Reading an acidic, greasy patch: one nanobody against a MOSC domain

Some protein surfaces ask for two kinds of chemistry at once. The target here, a MOSC domain-containing protein from an unclassified Nocardioides, offers a binder several acidic side chains set among greasy valines and leucines, with stretches of backbone open to hydrogen bonding. A good partner has to answer the negative charge, cover the greasy parts and satisfy the backbone, all from a few loops. The binder is a nanobody, and its variants are compared below one after another, each with the best design so far, the baseline. Everything here, structures and outcomes alike, comes from computer models; no experiment has yet tested any of it.

The target sequence: MPQFAFDIADVVDLGDDHEGITLIGPPIGTSGGLEIGDTLLVPTVEGDHTPCECVGFPLVDLGPERASWVRVSVGGVMLDEVLVGARATRQA

The starting nanobody: QVQLVESGGGVVQPGRSLRLSCAASGSTSSISVVGWYRQAPGKQRELVASIFIERRRINYADSVKGRFTISRDNSKNTMYLQMNSLKPEDTAVYYCYAVVITTSGSGIKRNSHYWGQGTQVTVSS

Backbone model:
């Protein structure tokens, strides 16, 4: 199975109306995708990866140049724990 | 914006000590995490130590536990890495980093990462 992945460019907490924290970044390749309930291996600032549940795909306006970027909300990791600039991958 | 400046690197013999400093300037009140990464030639950048400030959590890579100590001087916005019992395997460029959490007027919070330019540590006879 192809591995879905993206490089994390931005991490936001969209507030009380949104579950989890939202990871944003350009997709890697064209194969695969994410669905609610999938496990995403999220790189942390402590040098490891944390398995996180995909809980939503919020509609975040990133402008026309970034319209194809991933926007995924995850549970199981705190906003300040995510390592920006590193790659998140779907666990098979 | 946060700017980070490392100092204290150098060339030392095995078994000796060095202390690295990382001075933070700019909008430092929102810094949530500080720490050190290192990168040896031909290797991936790896964690050395981190501090989650509000949670008071400190983490070390297994390779440095017992030899390195990270600390922070709250009054000077400066963190330190005390490196004892240095080994040739500790030779690397050491980068300090910071995670800043900002809040917009709409309540949206954002994680921003800042990195220093690095300081060289060389351990050799």
């Amino acid at each position: 199975m192809p591995q879905f992945a993206f490089d994390i460019a931005d991490v936001v907490d969209l507030g009380d109306d949104h579950e989890g924290i939202t990871l944003i970044g350009p997709p890697i390749g064209t194969s695969g995708g994410l669905e609610i309930g999938d496990t995403l291996l999220v790189p942390t600032v402590e040098g490891d990866h944390t398995p996180c549940e995909c809980v939503g795909f919020p509609l975040v306006d990133l402008g026309p140049e970034r319209a194809s970027w991933v926007r995924v909300s995850v549970g199981g990791v705190m906003l300040d724990e995510v390592l920006v600039g590193a790659r998140a991958t779907r666990q098979a | 914006q946060v700017q980070l400046v490392e100092s204290g690197g150098g060339v030392v013999q095995p078994g000796r000590s060095l202390r690295l400093s990382c001075a933070a300037s700019g909008s430092t009140s929102s810094i949530s995490v500080v720490g050190w990464y290192r990168q040896a030639p031909g290797k991936q950048r790896e964690l050395v130590a981190s501090i989650f400030i509000e949670r008071r959590r400190i983490n070390y890579a297994d390779s440095v536990k017992g030899r390195f100590t990270i600390s922070r001087d709250n009054s000077k916005n400066t963190m330190y890495l005390q490196m004892n019992s240095l080994k040739p395997e500790d030779t690397a460029v050491y980068y300090c980093y910071a995670v800043v959490i900002t809040t917009s007027g709409s309540g949206i919070k954002r994680n921003s990462h800042y990195w220093g330019q690095g300081t060289q540590v060389t351990v050799s006879s």

In the starting model, the third binding loop (CDR3) does much of the work. Its Arg110 pairs with the target's Asp10, its Asn111 bonds to the backbone of Val11, Leu79 and Val82, and its Ile108 covers Leu14. From CDR2, Phe52 lies across Val45, Glu46, Asp80 and Glu81, while Arg55 and Arg57 form salt bridges with the acids. CDR1 adds Ser32 and Val33, both against Asp80.

Any binding benefit from p.Arg110Ser, in CDR3? None is predicted; it's a liability, and the baseline stays as it is. Arg110 forms a salt bridge with the target's Asp10 and rests against Asp10 and Val12. Ser110 only grazes that area, although the neighboring Asn111 picks up contact with Val11. The likely reason is charge: serine is small and neutral, so it can't replace the salt bridge.

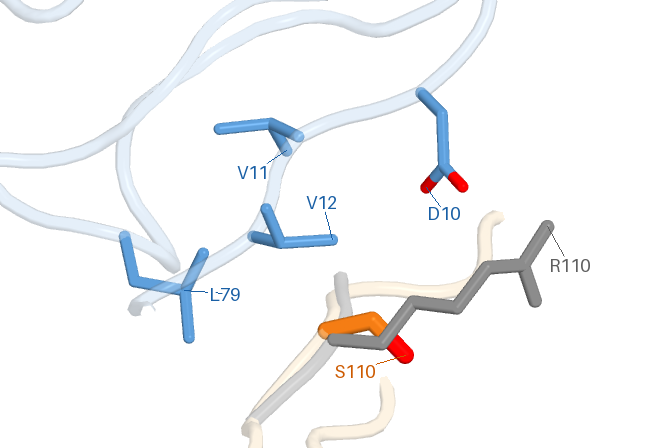
p.Arg110Ser near target residues Asp10, Val11, Val12 and Leu79, with the old side chain in gray, the new one in orange and the target in blue. Dashes in these pictures mark polar contacts in a single prediction; the text goes by what most predictions agree on, which may be fewer bonds.

Could p.Ile108Lys, also in CDR3, boost the binder's avidity for the target? No, it's predicted to weaken binding, so Ile108 stays. Both side chains lie against the target's Leu14, so the contact itself survives. What changes is its character: lysine brings a charge to a greasy neighbor, which probably suits it less well than isoleucine does.

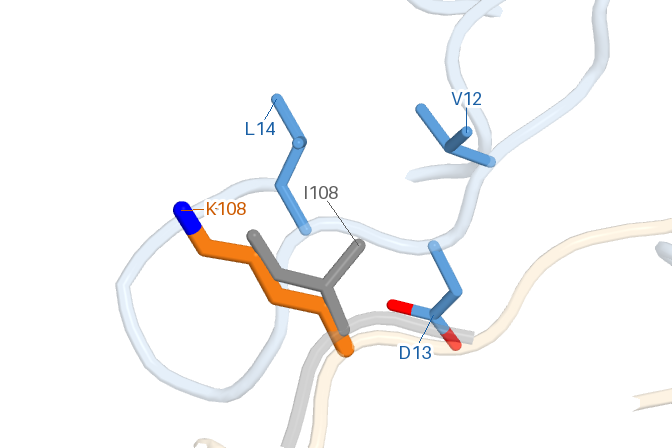
p.Ile108Lys near target residues Val12, Asp13 and Leu14.

Does the p.Asn59Tyr/p.His113Val variant, with one mutation in CDR2 and one in CDR3, hold on to the target more tightly? Seemingly not; its predicted grip stays similar, and neither mutation is kept. Tyr59 touches the target's Glu46, just as Asn59 does. Val113 keeps His113's contact with Val84 but gives up Leu83. Elsewhere, Asn111 gains Val11 and Val84 while Arg55 loses Met78. These small gains and losses may cancel out, but the pair can't show what either mutation does alone.

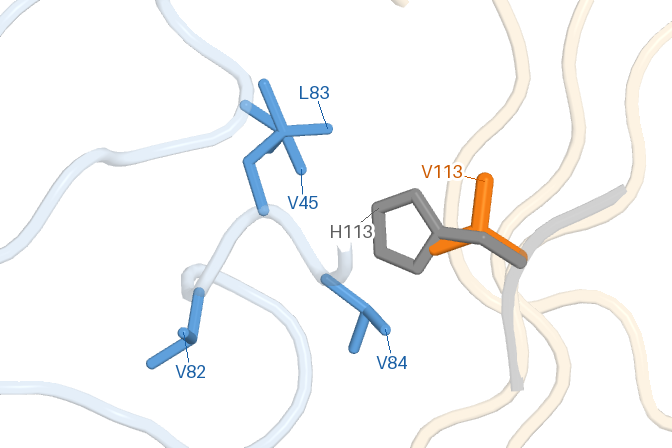
p.His113Val near target residues Val45, Val82, Leu83 and Val84.

Any binding benefit from p.Phe52Pro, in CDR2? None; it's predicted to be a large liability, and Phe52 stays. The phenylalanine spreads over Val45, Glu46, Asp80 and Glu81 of the target, and Pro52 keeps none of that. Arg55 also loses Met78, and Arg57 loses its salt bridge with Glu81. Proline is smaller and has no aromatic ring, so it probably can't cover the same ground.

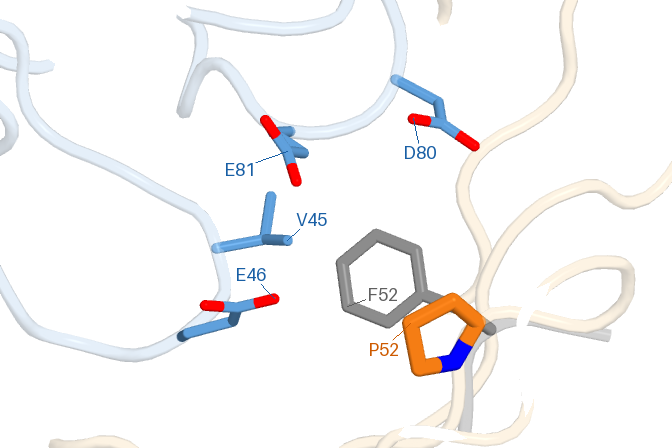
p.Phe52Pro near target residues Val45, Glu46, Asp80 and Glu81.

Could p.Val33Thr, in CDR1, strengthen the binder's hold? No, the model predicts much weaker binding, and the baseline is unchanged. Val33 sits against the target's Asp80, while Thr33 merely brushes Asp80 and Val45. The two side chains are close in size, but threonine is more polar. The lost contact alone looks too modest to account for so large a predicted drop.

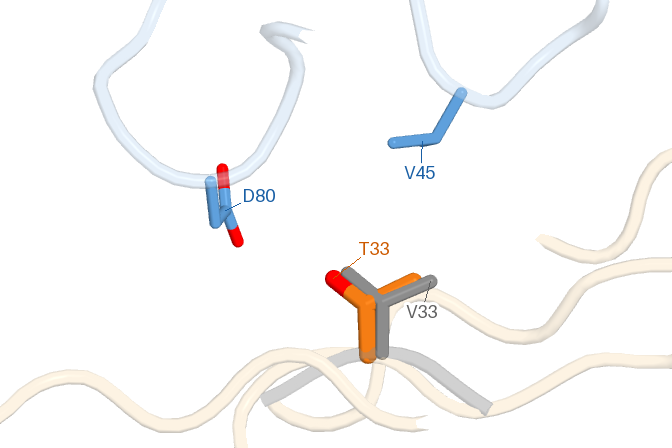
p.Val33Thr near target residues Val45 and Asp80.

Does the p.Val33Gly variant, at the same CDR1 position, grip the target more tightly? Seemingly not; the predicted grip stays about the same, and Val33 is kept. Gly33 has no side chain to offer and loses the contact with Asp80 altogether. Set beside the threonine variant, this suggests that the valine's own contact is worth little, and that a polar group here may do more harm than an empty space.

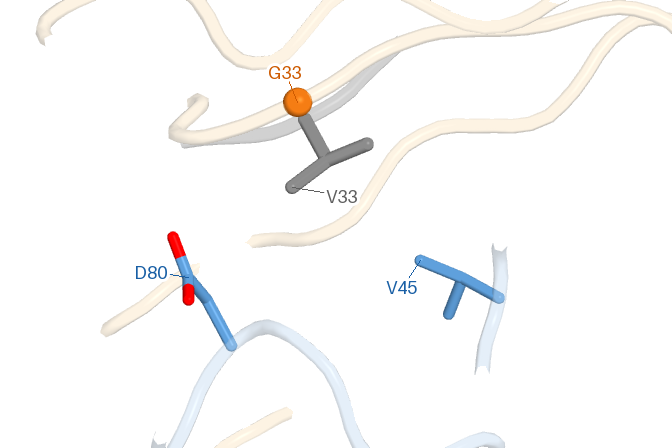
p.Val33Gly near target residues Val45 and Asp80.

Any binding benefit from p.Val99Ile/p.Gly107Pro, both in CDR3? None; the pair is predicted to be a large liability and is dropped. On contacts alone this is puzzling. Ile99 keeps Val99's place against the target's Asp80 and adds Val45, while residue 107 only skims Asp13 before and after. One possibility is that proline, far stiffer than glycine, disturbs the loop, but the two mutations aren't separated.

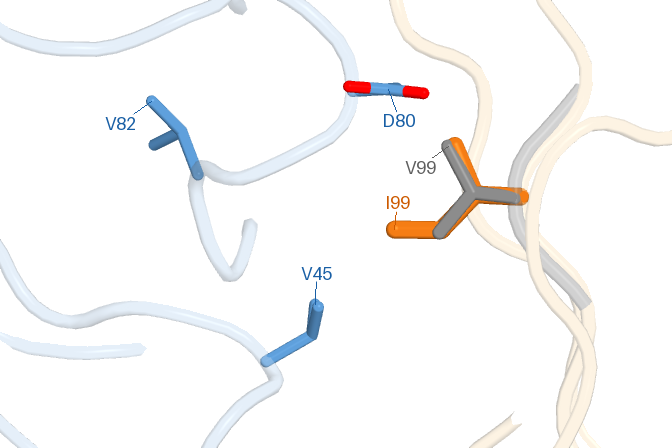
p.Val99Ile near target residues Val45, Asp80 and Val82.

Could p.Ser112Ala, late in CDR3, improve binding? Yes, a gain is predicted, and Ala112 joins the baseline. Neither the serine nor the alanine settles against the target. The one visible change is next door, where Asn111 now also touches the target's Val84. That may contribute, though the contacts don't show why losing a hydroxyl group here should help.

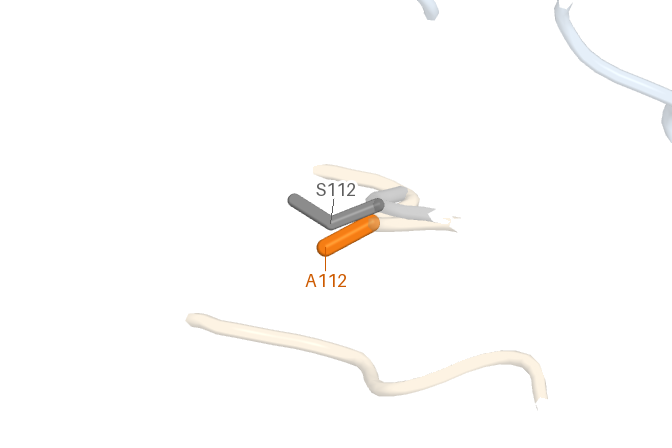
p.Ser112Ala, with no target residue close enough to be drawn.

Does the p.His113Asn variant, one position further along CDR3, hold on to the target more tightly? Seemingly yes, according to the model, and Asn113 becomes part of the baseline. His113 touches the target's Leu83 and Val84; Asn113 keeps only Val84. The predicted gain therefore comes despite a smaller contact, and the contacts don't explain it.

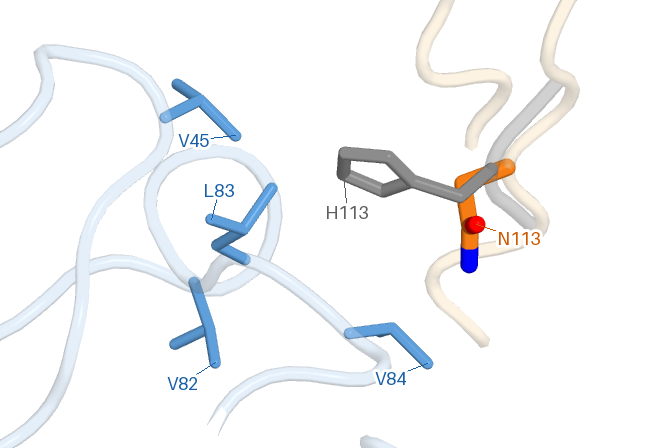
p.His113Asn near target residues Val45, Val82, Leu83 and Val84.

Any binding benefit from p.Ser32Asn/p.Asn111Gln, in CDR1 and CDR3? None; the pair is a predicted liability, and neither mutation is kept. Asn32 still hydrogen-bonds to the target's Asp80 but no longer rests against it. Gln111 keeps its bonds to the backbone of Val11, Leu79 and Val82, yet loses Val84, as does the neighboring Asn113. Glutamine's extra length may fit less well here, though Asn32 could share the blame.

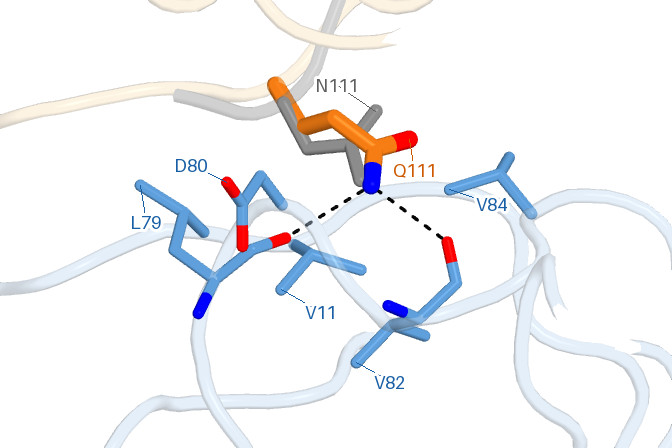
p.Asn111Gln near target residues Val11, Leu79, Asp80, Val82 and Val84.

Could p.Thr28Ile, in CDR1, boost the binder's avidity? No, binding is predicted to stay level, and Thr28 is kept. Neither side chain reaches the target in the model, and no other contact changes. With the position apparently outside the interface, a swap from polar to greasy has little to act on.

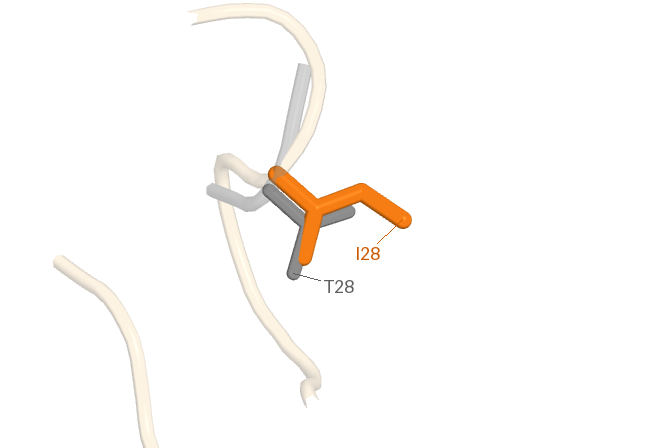
p.Thr28Ile, with no target residue close enough to be drawn.

Does the p.Lys109Arg variant, in CDR3, grip the target more tightly? Seemingly not; its predicted grip stays similar, and Lys109 is kept. The backbone of residue 109 bonds to the backbone of the target's Asp13 in both cases. Arg109 adds a salt bridge with Asp13 and contact with Leu79, yet these bring no predicted gain. Both side chains are positively charged, so the overall character of the position hardly changes.

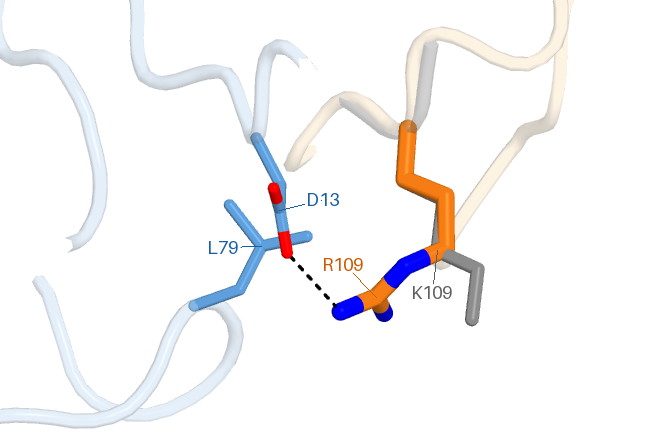
p.Lys109Arg near target residues Asp13 and Leu79.

Any binding benefit from p.Lys109Asn/p.Asn111Glu, both in CDR3? None; the pair is predicted to be a large liability, and the baseline keeps Lys109 and Asn111. Asn109 holds the backbone bond to the target's Asp13. Glu111 keeps the backbone bond to Val11 but loses its side chain's bonds to the backbone of Leu79 and Val82, along with Val84. The baseline's salt bridge between Arg55 and Glu81 also goes. Together the mutations remove a positive charge and add a negative one, a poor match for an acidic site, though neither can be blamed alone.

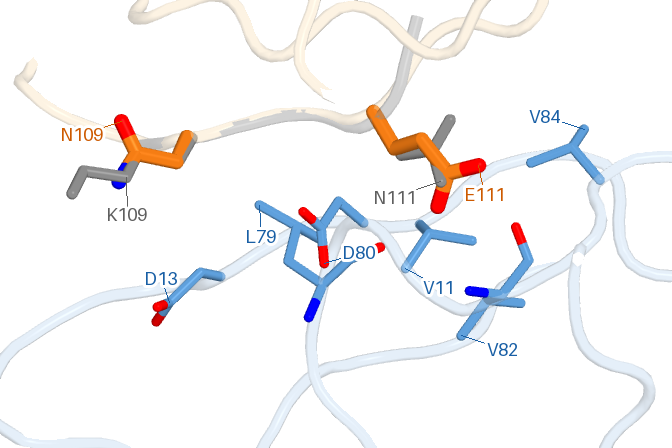
p.Lys109Asn/p.Asn111Glu near target residues Val11, Asp13, Leu79, Asp80, Val82 and Val84.

Could p.Thr28Ile/p.Asn113Leu, in CDR1 and CDR3, strengthen binding? Yes, the model predicts that it does, and both mutations enter the baseline. Ile28 stays clear of the target. Leu113 still sits against the target's Val84, while Tyr37 gains contact with Val45 and a bond to the backbone of Gly47, and Asn111 gains Val11. Since p.Thr28Ile alone leaves the prediction level, the gain points to Leu113, or to the two together. A greasy leucine plausibly suits Val84 better than a polar asparagine.

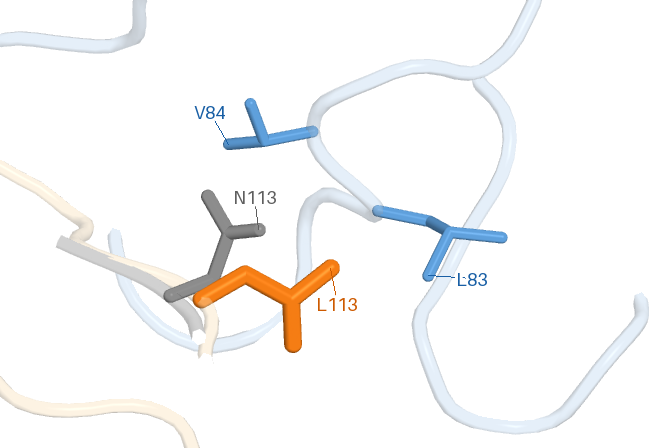
p.Asn113Leu near target residues Leu83 and Val84.

Does the p.Arg110Phe/p.Asn111Gln variant, altering two CDR3 neighbors, hold on more tightly? Seemingly not; its predicted grip loosens greatly, and both mutations are dropped. The whole binder shifts on the target. Phe110 touches nothing there, so the salt bridge with Asp10 is gone. Gln111 loses Val11 and Leu79 and bonds instead to the backbone of Val82 and Val84. New hydrogen bonds from Ser50 to Glu46 and from Asn59 to Asp48 don't make up for this, and Ser32, Val33 and Tyr37 all lose contacts. Phenylalanine has no charge to offer Asp10, which probably matters, but the pair leaves the shares unclear.

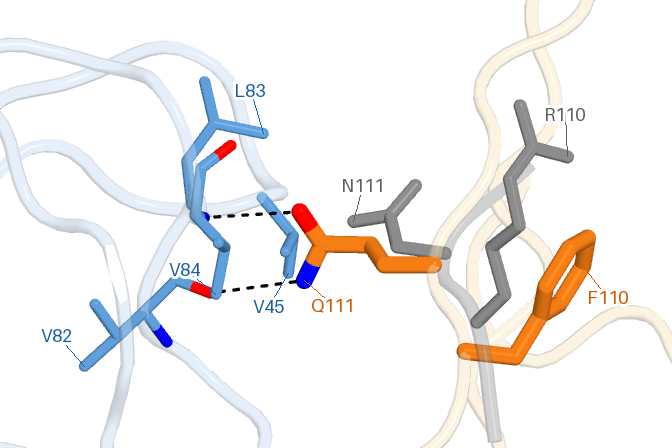
p.Arg110Phe/p.Asn111Gln near target residues Val45, Val82, Leu83 and Val84, with the old binder laid onto the new pose.

Any binding benefit from p.Lys109Ser/p.Leu113His, both in CDR3? None; this is another large predicted liability, and the baseline stands. Ser109 keeps the backbone bond to the target's Asp13, and His113 touches Leu83 as well as Val84. Against that, Tyr37 loses Val45 and Gly47, and Asn111 loses Val11. Giving up lysine's positive charge at an acidic site may hurt, but the histidine could be just as responsible.

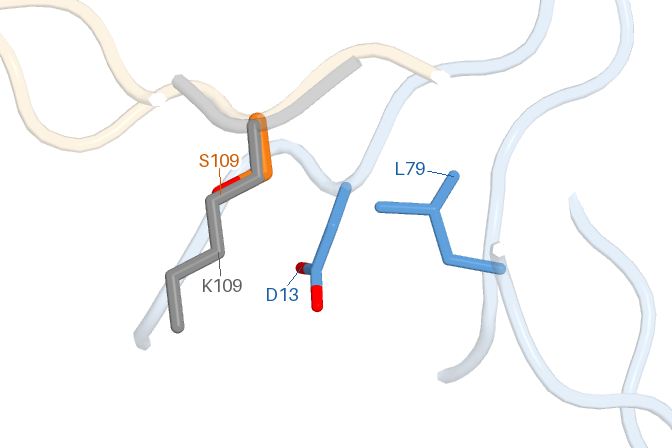
p.Lys109Ser near target residues Asp13 and Leu79.

Could p.Ser32Arg, in CDR1, boost avidity? No, binding is expected to stay level, and Ser32 remains. The serine hydrogen-bonds to the target's Asp80 and rests against it; Arg32 forms a salt bridge with the same residue instead. One polar tie replaces another, which may be why the prediction hardly moves.

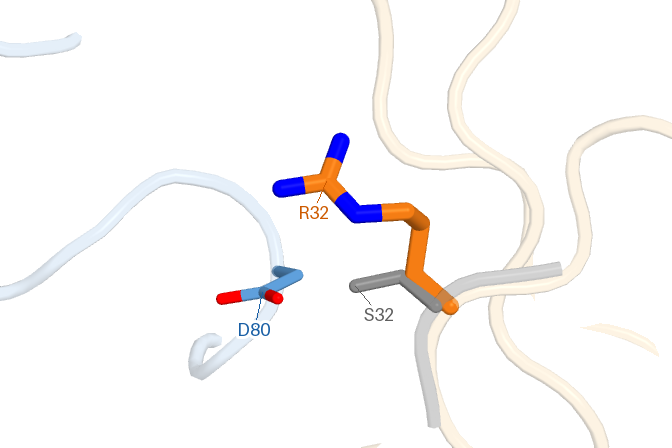
p.Ser32Arg near target residue Asp80.

Does the p.Val99Asn variant, in CDR3, hold the target more tightly? Seemingly not; its predicted grip loosens greatly, and Val99 stays. The valine lies against the target's Asp80. Asn99 trades that for a hydrogen bond to Asp80's backbone, and Asn111 loses Val11. The new bond evidently doesn't compensate in the model, perhaps because a polar side chain is a poor stand-in for a greasy one here.

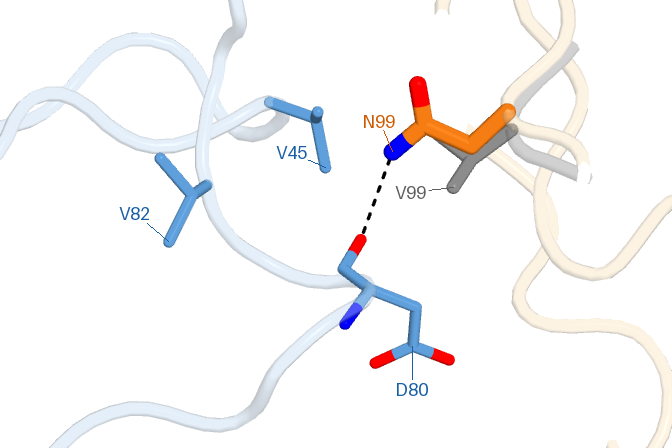
p.Val99Asn near target residues Val45, Asp80 and Val82.

Any binding benefit from p.Phe52Tyr/p.Tyr97Arg, in CDR2 and CDR3? None; the pair is predicted to be a large liability, and neither mutation is kept. Tyr52 gains a hydrogen bond to the target's Glu46 but gives up Val45, Asp80 and Glu81. Arg97 keeps Tyr97's contact with Val45 and its bond to the backbone there. Tyr37 and Asn111 lose contacts too. The more polar tyrosine may be less at home than phenylalanine, but Arg97 could also contribute.

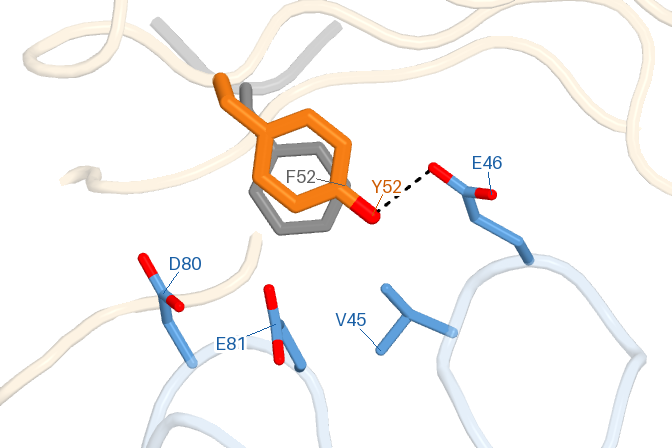
p.Phe52Tyr near target residues Val45, Glu46, Asp80 and Glu81.

The best design overall is therefore the baseline that carries p.Thr28Ile, p.Ser112Ala and p.His113Leu, the last reached by way of asparagine. It is predicted to bind far better than the starting nanobody, and its modelled interface is a confident one.

The final nanobody: QVQLVESGGGVVQPGRSLRLSCAASGSISSISVVGWYRQAPGKQRELVASIFIERRRINYADSVKGRFTISRDNSKNTMYLQMNSLKPEDTAVYYCYAVVITTSGSGIKRNALYWGQGTQVTVSS

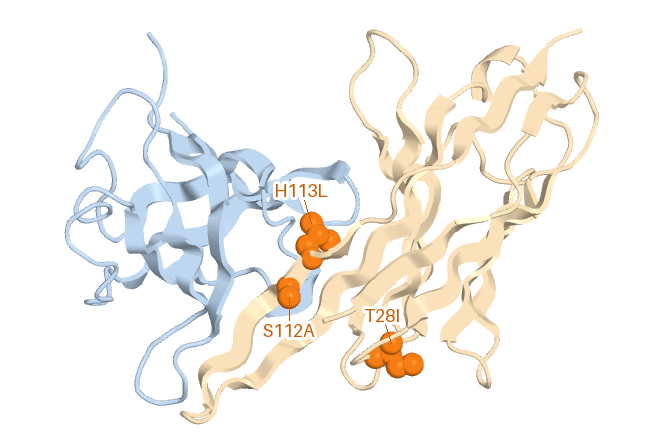
The whole final complex, with the target in pale blue, the binder in pale orange and the side chains that differ from the start as orange spheres.

What does this target want from a binder? The predictions favor a positive charge at position 110, facing Asp10: serine there is worse, and phenylalanine fails in a pair. Position 109 seems to like a positive charge too, since arginine matches lysine, while asparagine and serine appear only in losing pairs. Next door, Asn111 reaches several stretches of target backbone, and neither glutamine nor glutamate has done well in its place, though always alongside another mutation.

The greasy positions matter as much. Phe52 looks like a central anchor, best left a broad aromatic: proline is far worse, and tyrosine belongs to a losing pair. Val99 shouldn't turn polar, and Ile108 shouldn't take on a charge. At position 113, leucine appears to be the best choice so far, with some doubt because it arrives together with Ile28.

Other places are more forgiving, or simply less clear. Position 33 tolerates glycine but not threonine, so a small nonpolar residue is the safer choice. Position 32 accepts serine or arginine opposite Asp80. Alanine is favored at 112 for reasons the contacts don't reveal. Arg55 and Arg57 answer the acids Glu46, Asp80 and Glu81 in the final model, but neither has been varied, so their importance is only inferred.

The broader lesson is that counting contacts isn't enough. An added salt bridge can bring no predicted gain, and a smaller contact can come with a better prediction. What the predictions favor here is matching character: positive charge toward the acids, greasy side chains against the valines and leucines, and an undisturbed Asn111 along the backbone.